The target is a FaeA-like protein from Enterobacterales.

Target sequence: MAELKVTRRESLRLQHALLIALQQLAPSVTNNRLPPQTSWPSTRQLAMALDIGIYRARYLLLDMVRKNHVVVSNSAVNNSLRWFPIEKTIPSPADNSLPDKVINK

Starting nanobody, numbered sequentially as shown, like the target: EVQLVESGGGLVQPGGSLRLSCAASGSTSGINFMAWYRQAPGKGRELVAGIFSSGLTVYADSVKGRFTISRDNAKNTLYLQMNSLRPEDTAVYYCAFSRTGSLMASDADYWGQGTLVTVSS

This is the structural model for those sequences.
Amino acid sequence: MAELKVTRRESLRLQHALLIALQQLAPSVTNNRLPPQTSWPSTRQLAMALDIGIYRARYLLLDMVRKNHVVVSNSAVNNSLRWFPIEKTIPSPADNSLPDKVINK
Amino acid sequence: EVQLVESGGGLVQPGGSLRLSCAASGSTSGINFMAWYRQAPGKGRELVAGIFSSGLTVYADSVKGRFTISRDNAKNTLYLQMNSLRPEDTAVYYCAFSRTGSLMASDADYWGQGTLVTVSS
């Protein structure tokens, strides 16, 4: 009973909260260019913002990269991966929804 | 399947310019990130510049202000304009296309064979 299971609904809730935290912490895009990767939020910052473990935050963020909600830095910056929200519309018919809830058939 | 063919590499003096091209053929459906990576001898591949399907761009700090990434959707071609070249820019330059927003080379889905850029006097 000491091991907590992360349900699919809880994972989606945390990923939504991660996106909000990313938007609050990430520097602004100017001239349609990403700011320097050293300025992007770290895994530790995001984990602290949600009061969750760093390993759990990294796992959720990597899943969000697969879903095209988050950009991950090309390497660790100061020993930590960096994250940036993809705010701009990726070509998609439903830009108001999280892809994890979209049924594609 | 996507096939990528790079061109435009060569030997150039410091301070010179080159323009790299990456012609894509096949289905590019689902591609989100298109980028140039480079690899110097004995080193890993590093991101040089990338452009997302949204038009958002990213540059390595070492090339910022000197290199410009662009694409021509009609020709399905990715470009890298390289100005003010330095000996440190000497590397094989690779074009890569990715389905996700990961900037990691290990996460790219399609690669060209590379084009050599040598900056030497």

All structures and binding outcomes here are computed predictions, and none has been checked by experiment.

In the variant that changes the binder's leucine 103 to valine, in CDR3, the predicted hold on the target is much weaker. In the starting design, our first baseline, Leu103 lies against the target's Trp40 and the stretch from Val71 to Asn74, and its backbone hydrogen bonds to that of Val72 on a target strand. With valine, the complex can no longer be modelled reliably. Valine is shorter and branches right next to the backbone, so it may be unable to fill the same space. Leucine stays.

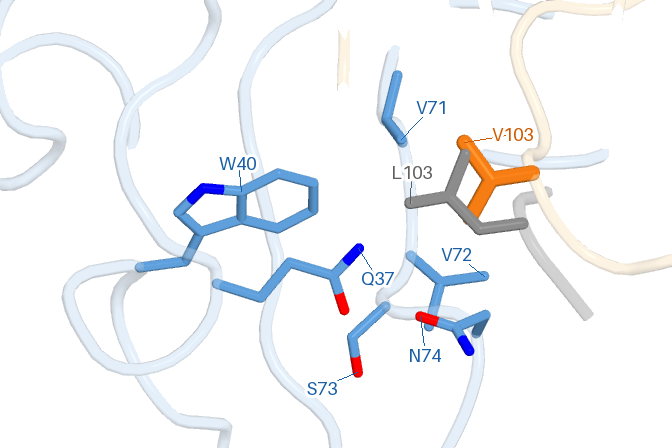
Leucine 103 to valine, with the old side chain in gray, the new one in orange, and target residues including Trp40, Val71 and Val72 in blue. In every panel, a dashed line is a polar contact in that particular model; the text counts only contacts that most of the models share.

Versus the baseline, the variant with serine 53 to aspartate in CDR2 is predicted to be the stronger binder. Neither side chain keeps up a contact with the target, so the contacts don't explain the gain. Aspartate might steady the loop or improve the overall charge match with a target rich in arginine, but both are guesses. Asp53 becomes part of the baseline.

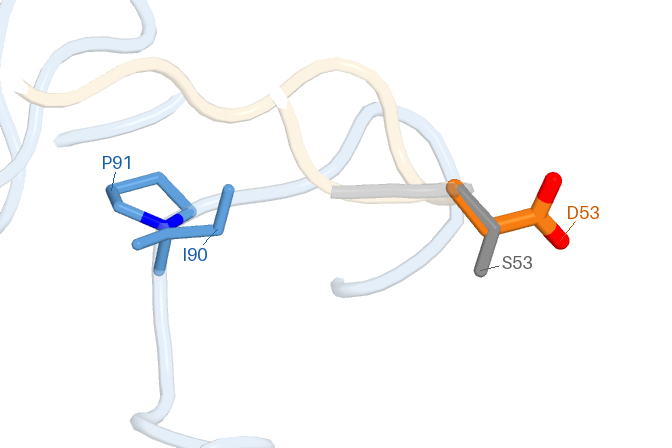
Serine 53 to aspartate, shown with the target's Ile90 and Pro91.

Applied to the baseline, arginine 99 to glutamine in CDR3 is predicted to be about neutral for binding. The binder's Arg99 hydrogen bonds to the target's Asn68 through its backbone, and Gln99 does the same. That bond has no need for a particular side chain, which probably explains why the positive charge can go with so little effect. With nothing gained, the baseline keeps arginine.

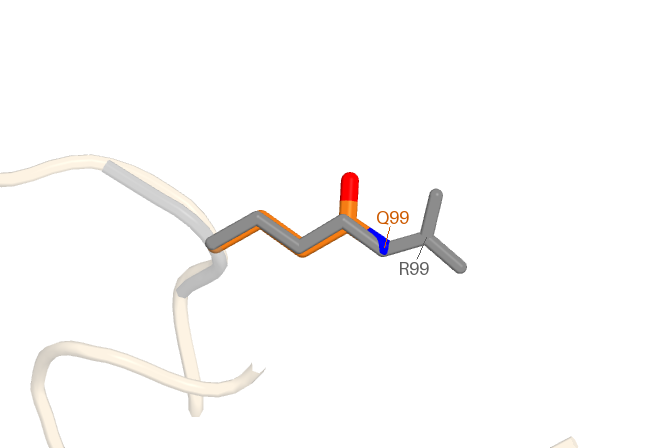
Arginine 99 to glutamine, with no target residue near enough to be drawn.

Put simply, threonine 100 to leucine in CDR3 is expected to make this binder stick much less tightly. Thr100 rests against Val65 in a target helix, whereas Leu100 rests against the neighboring Arg66. Elsewhere, the binder's Leu103 picks up a contact with the target's Gln37, and Arg99 loses its backbone hydrogen bond to Asn68. These shifts suggest that the larger side chain changes how the loop sits, at a cost that the new packing can't cover. Threonine is retained.

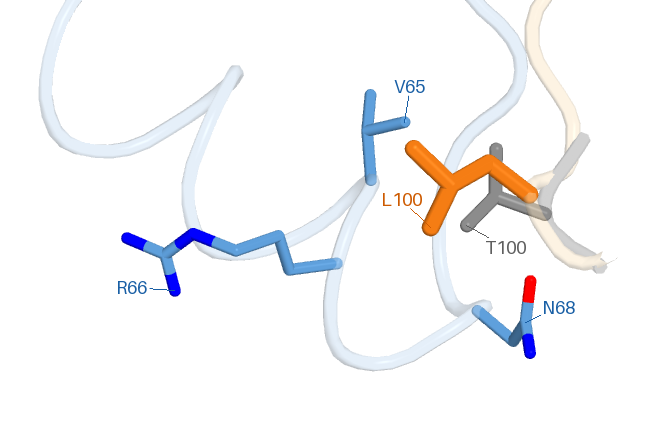
Threonine 100 to leucine beside the target's Val65, Arg66 and Asn68, with the old binder superimposed on the new pose.

With leucine 103 to tyrosine, the binder's modelled grip on the target is far weaker. Leucine's packing against the target's Trp40 and Val71 through Asn74, along with its backbone bond to Val72, gives way to a complex with no dependable placement. A rigid ring with a polar tip may simply not fit there. Since the smaller valine also fares badly, my reading is that this site selects for shape as well as hydrophobicity. The baseline keeps Leu103.

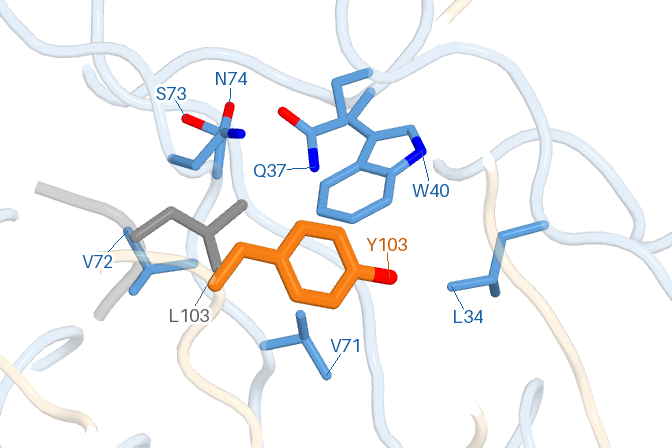
Leucine 103 to tyrosine among the target's Leu34, Gln37, Trp40 and Val71 through Asn74.

Compared with the baseline, the variant with glycine 101 to phenylalanine in CDR3 is probably the stronger binder. Gly101 offers only a backbone hydrogen bond to the target's Asn68. Phe101 keeps that bond, packs against Asn68, Val70, Val71 and Ile86, and adds a backbone-to-backbone hydrogen bond with Val72.

There is a price, as the binder's Asn32 and Arg99 both lose their hydrogen bonds to Asn68. The likely explanation for the net gain is that the ring covers a largely nonpolar patch that glycine leaves unused, while the loop pairs more fully with the target strand. Phe101 is carried forward alongside Asp53.

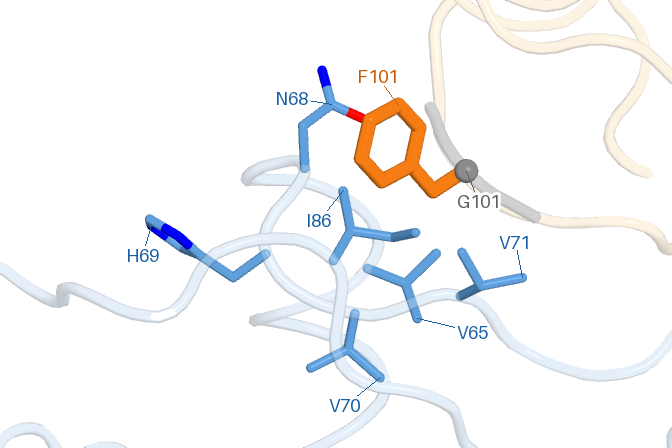
Glycine 101 to phenylalanine, shown with the target's Asn68, Val70, Val71 and Ile86.

Making the mutation phenylalanine 101 to valine in this baseline disfavors binding in the prediction. Val101 retains the backbone hydrogen bond to the target's Asn68 and still touches Asn68 and Val71. It no longer reaches Val70 or Ile86, and the backbone bond to Val72 disappears. Valine has suitable chemistry for a greasy patch, but it seems too short to cover this one. Phenylalanine remains.

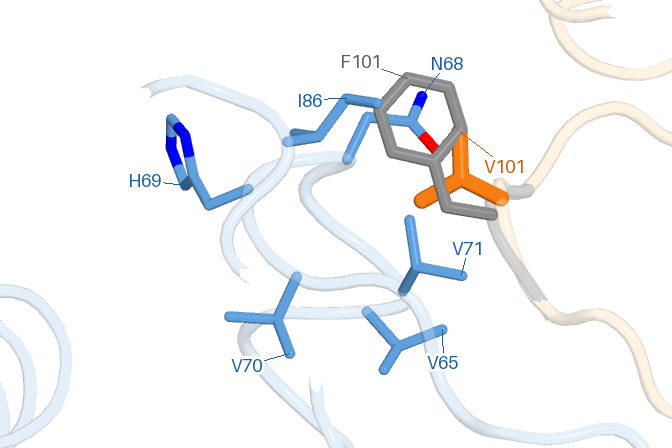
Valine in place of phenylalanine 101, near the target's Asn68, Val70, Val71 and Ile86.

Swapping phenylalanine 101 to methionine should, by the prediction, leave the binder sticking about as tightly as before. Met101 packs against the target's Asn68 and Val71 and preserves the backbone pairing with Val72. It gives up the contacts with Val70 and Ile86 and the hydrogen bond to Asn68, and the binder's Val58 comes off the target's Leu34.

Despite those losses, a long, flexible, nonpolar side chain appears to be an adequate substitute, so an aromatic ring is probably not essential. It brings no advantage, though, and Phe101 stays.

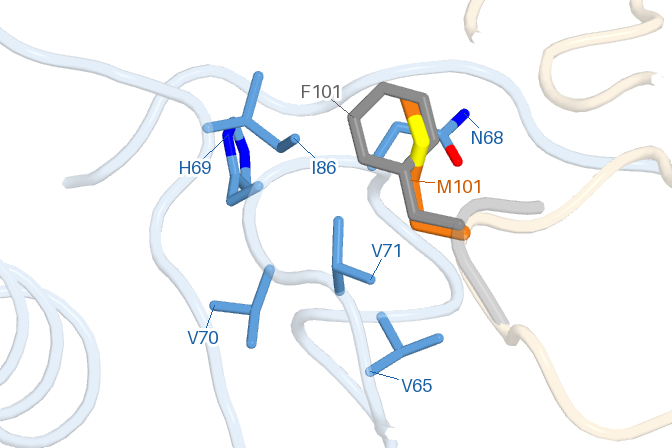
Phenylalanine 101 to methionine, with the target's Val65, Asn68 through Val71, and Ile86.

In the threonine 57 to glutamate variant, a CDR2 change, the computed hold on the target is essentially unchanged. Both residues make backbone-to-backbone hydrogen bonds with the target's Asn32 and Leu34. Threonine has a further hydrogen bond to the backbone of Asn32, which glutamate trades for a salt bridge with Arg33. The two may be worth about the same, since charged groups give up favorable interactions with water when they pair. The baseline continues with Thr57.

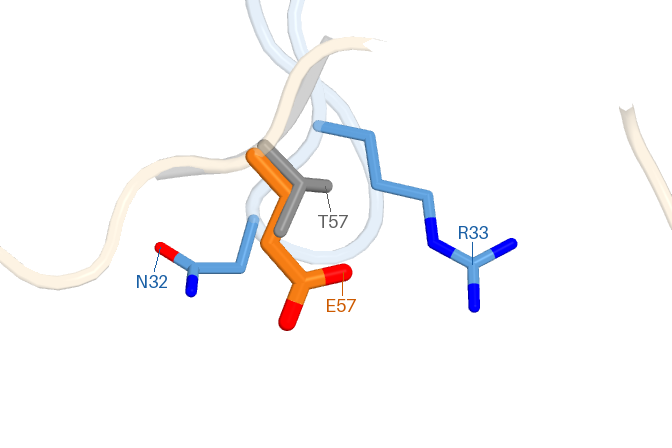
Threonine 57 to glutamate next to the target's Asn32 and Arg33.

Against the baseline, the variant with serine 102 to threonine in CDR3 is predicted to be a much weaker binder. Serine and threonine both only graze the target's Val65 and Val72, so the contacts give no explanation. One possibility is that the extra methyl group disturbs the backbone between the binder's Phe101 and Leu103, which both bond to Val72. Serine is kept.

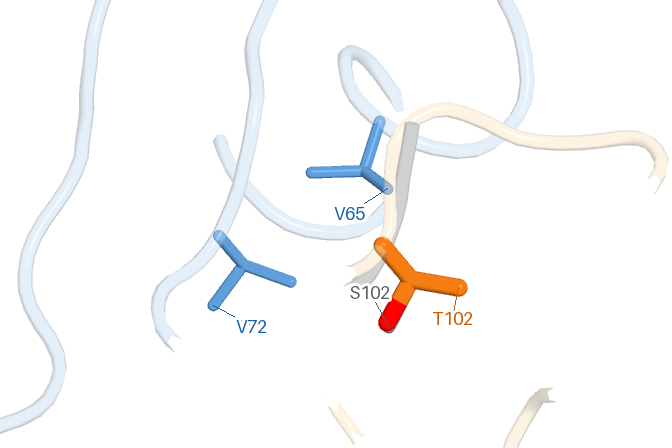
Serine 102 to threonine, drawn with the target's Val65 and Val72.

Introduced into the baseline, phenylalanine 101 to glutamine is expected to disfavor binding. Gln101 still packs against the target's Asn68, Val71 and Ile86 and keeps the backbone bond to Val72, losing the Val70 contact and the hydrogen bond to Asn68.

Methionine is a useful comparison, because it is similar in length and matches the baseline without even touching Ile86. The difference is probably polarity, as an amide pays a penalty for leaving water to lie on hydrophobic side chains. Phe101 stays in place.

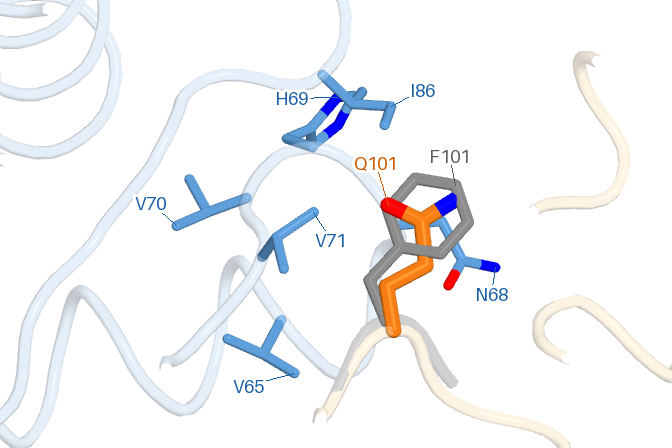
Glutamine replacing phenylalanine 101, alongside the target's Asn68, Val70, Val71 and Ile86.

In plain terms, phenylalanine 52 to tryptophan in CDR2 is predicted to make the binder stick far less tightly. Phe52 packs against the target's Leu34 and Val71, while the tryptophan variant yields no trustworthy bound structure. There are therefore no new contacts to inspect, but the double ring may be too bulky for the available space. The mutation is dropped.

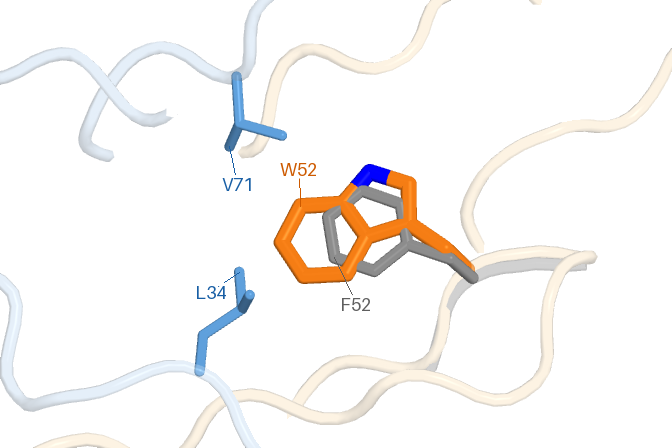
Phenylalanine 52 to tryptophan near the target's Leu34 and Val71, with the variant superimposed on the earlier design's pose.

For the phenylalanine 101 to glutamate variant, the predicted hold on the target is greatly weakened. Phenylalanine covers the target's Val70, Val71 and Ile86 and bonds to Asn68 and Val72 through its backbone, but with glutamate the binder has no well-defined position on the target. Glutamate is nearly the same shape as glutamine and does worse, which points to the cost of putting a full charge on a nonpolar surface. The baseline retains Phe101.

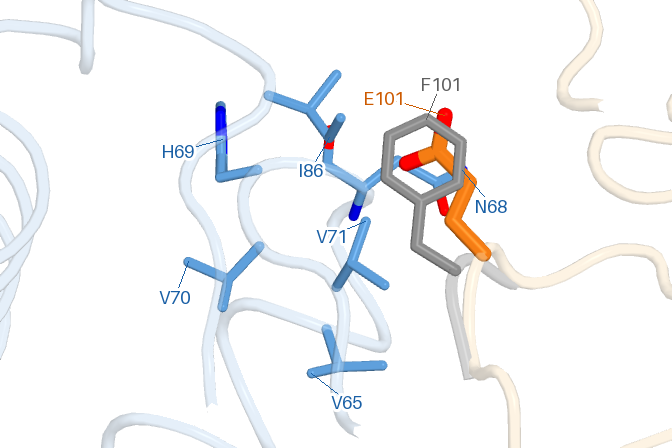
Phenylalanine 101 to glutamate near the target's Val70, Val71 and Ile86, with the variant overlaid on the earlier design's pose.

Relative to the baseline, the variant with phenylalanine 52 to leucine is probably the stronger binder. Leu52 keeps the contact with the target's Leu34 and touches Thr89 instead of Val71. The binder's Asn32 also regains its hydrogen bond to Asn68. Meanwhile, Val58 loses Leu34, and Phe101 loses both its packing on Val70 and its backbone bond to Asn68.

With contacts moving in both directions, no single one accounts for the gain. Together with the tryptophan result, it suggests that a smaller hydrophobic side chain lets the binder settle more comfortably. Leu52 joins Asp53 and Phe101 in the baseline.

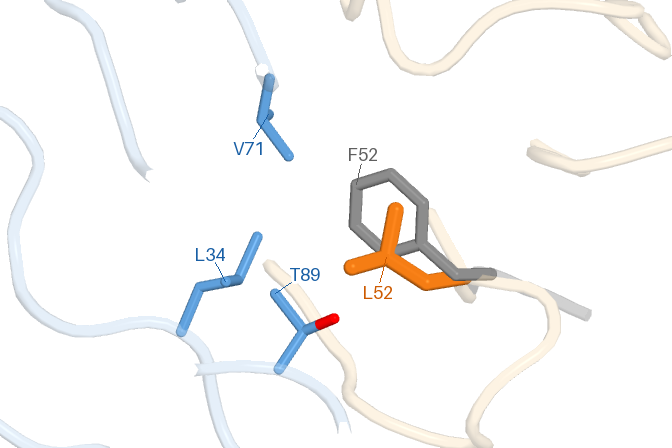
Phenylalanine 52 to leucine, shown with the target's Leu34, Val71 and Thr89.

On this baseline, threonine 100 to glycine works against binding in the prediction. Thr100 now only brushes the target's Val65, Arg66 and Asn68. Glycine keeps just a faint touch on Asn68, and the hydrogen bond from the binder's Asn32 to that residue is lost. Removing the side chain may loosen CDR3. Given the earlier leucine result, threonine seems to offer a suitable amount of bulk, and it stays.

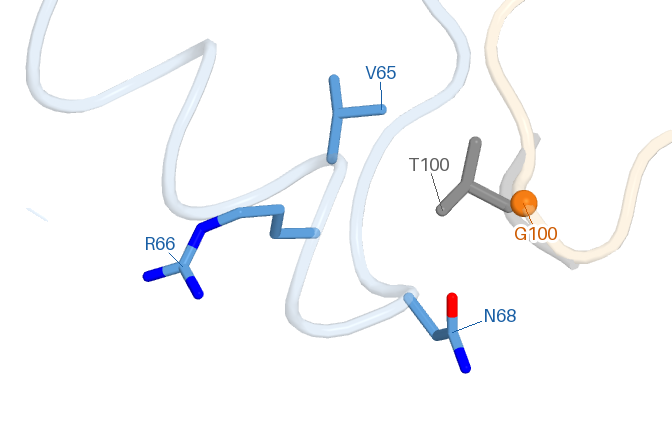
Threonine 100 to glycine beside the target's Val65, Arg66 and Asn68.

Simply put, methionine 104 to leucine in CDR3 leaves the binder predicted to stick about as well as before. Both side chains pack against the target's Val72 and Asn74, although the binder's Phe101 loses its backbone bond to Val72 in the variant. Either of these similarly sized nonpolar residues seems able to do the job, and the baseline keeps methionine.

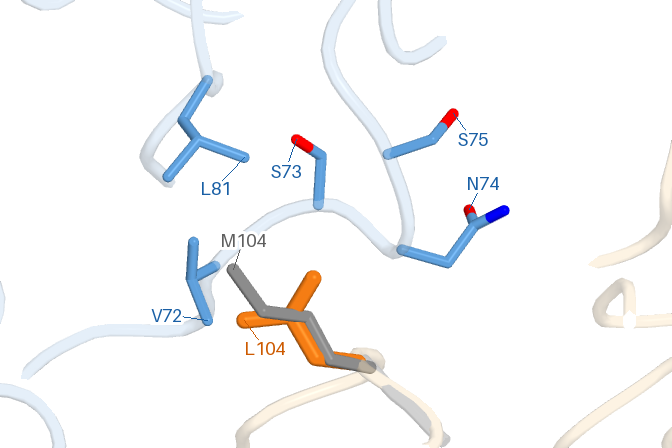
Methionine 104 to leucine, with the target's Val72 through Ser75 and Leu81.

The best design overall combines serine 53 to aspartate, glycine 101 to phenylalanine and phenylalanine 52 to leucine. It is predicted to bind far better than the starting nanobody, and its interface is modelled with confidence.

Final sequence: EVQLVESGGGLVQPGGSLRLSCAASGSTSGINFMAWYRQAPGKGRELVAGILDSGLTVYADSVKGRFTISRDNAKNTLYLQMNSLRPEDTAVYYCAFSRTFSLMASDADYWGQGTLVTVSS

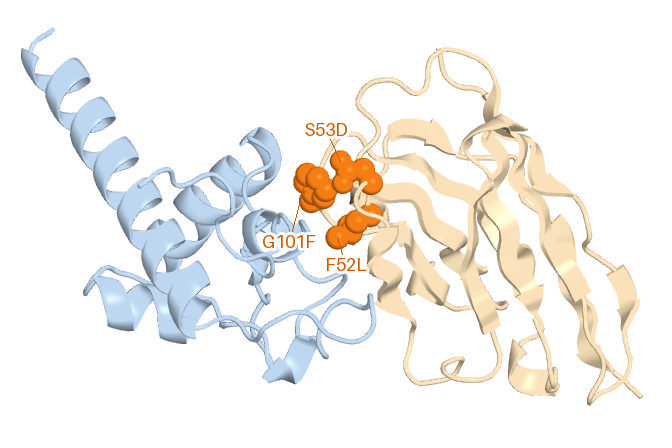
The final complex, with the target in pale blue, the binder in pale orange, and side chains that differ from the start as orange spheres.

For this target, the predictions favor a CDR3 that pairs with the backbone of the target's Val72 through binder positions 101 and 103. Position 101 suits a large nonpolar side chain, phenylalanine or methionine, over the target's Asn68 and Val71, with phenylalanine also reaching Ile86. Position 103 does best with leucine along the target's Val71 to Asn74, and 104 accepts methionine or leucine. The lightly contacting Thr100 and Ser102 are best left alone.

In CDR2, the predictions favor leucine at 52 against the target's Leu34 and Thr89, and aspartate at 53 for reasons that remain unclear. Position 57 pairs with the backbone of the target's Asn32 and Leu34 and takes threonine or glutamate. Around it, the binder's Ser54, Gly55, Leu56 and Tyr59 contact the target's Val29, Asn32, Arg33 and Thr89 between them. The binder's Asn32 in CDR1 bonds to Asn68, and framework Leu47 rests on Asn74. None of these supporting positions is varied here, so their preferences are unknown.

The changes the predictions advise against are tryptophan at 52, leucine or glycine at 100, a short, polar or acidic side chain at 101, threonine at 102, and valine or tyrosine at 103.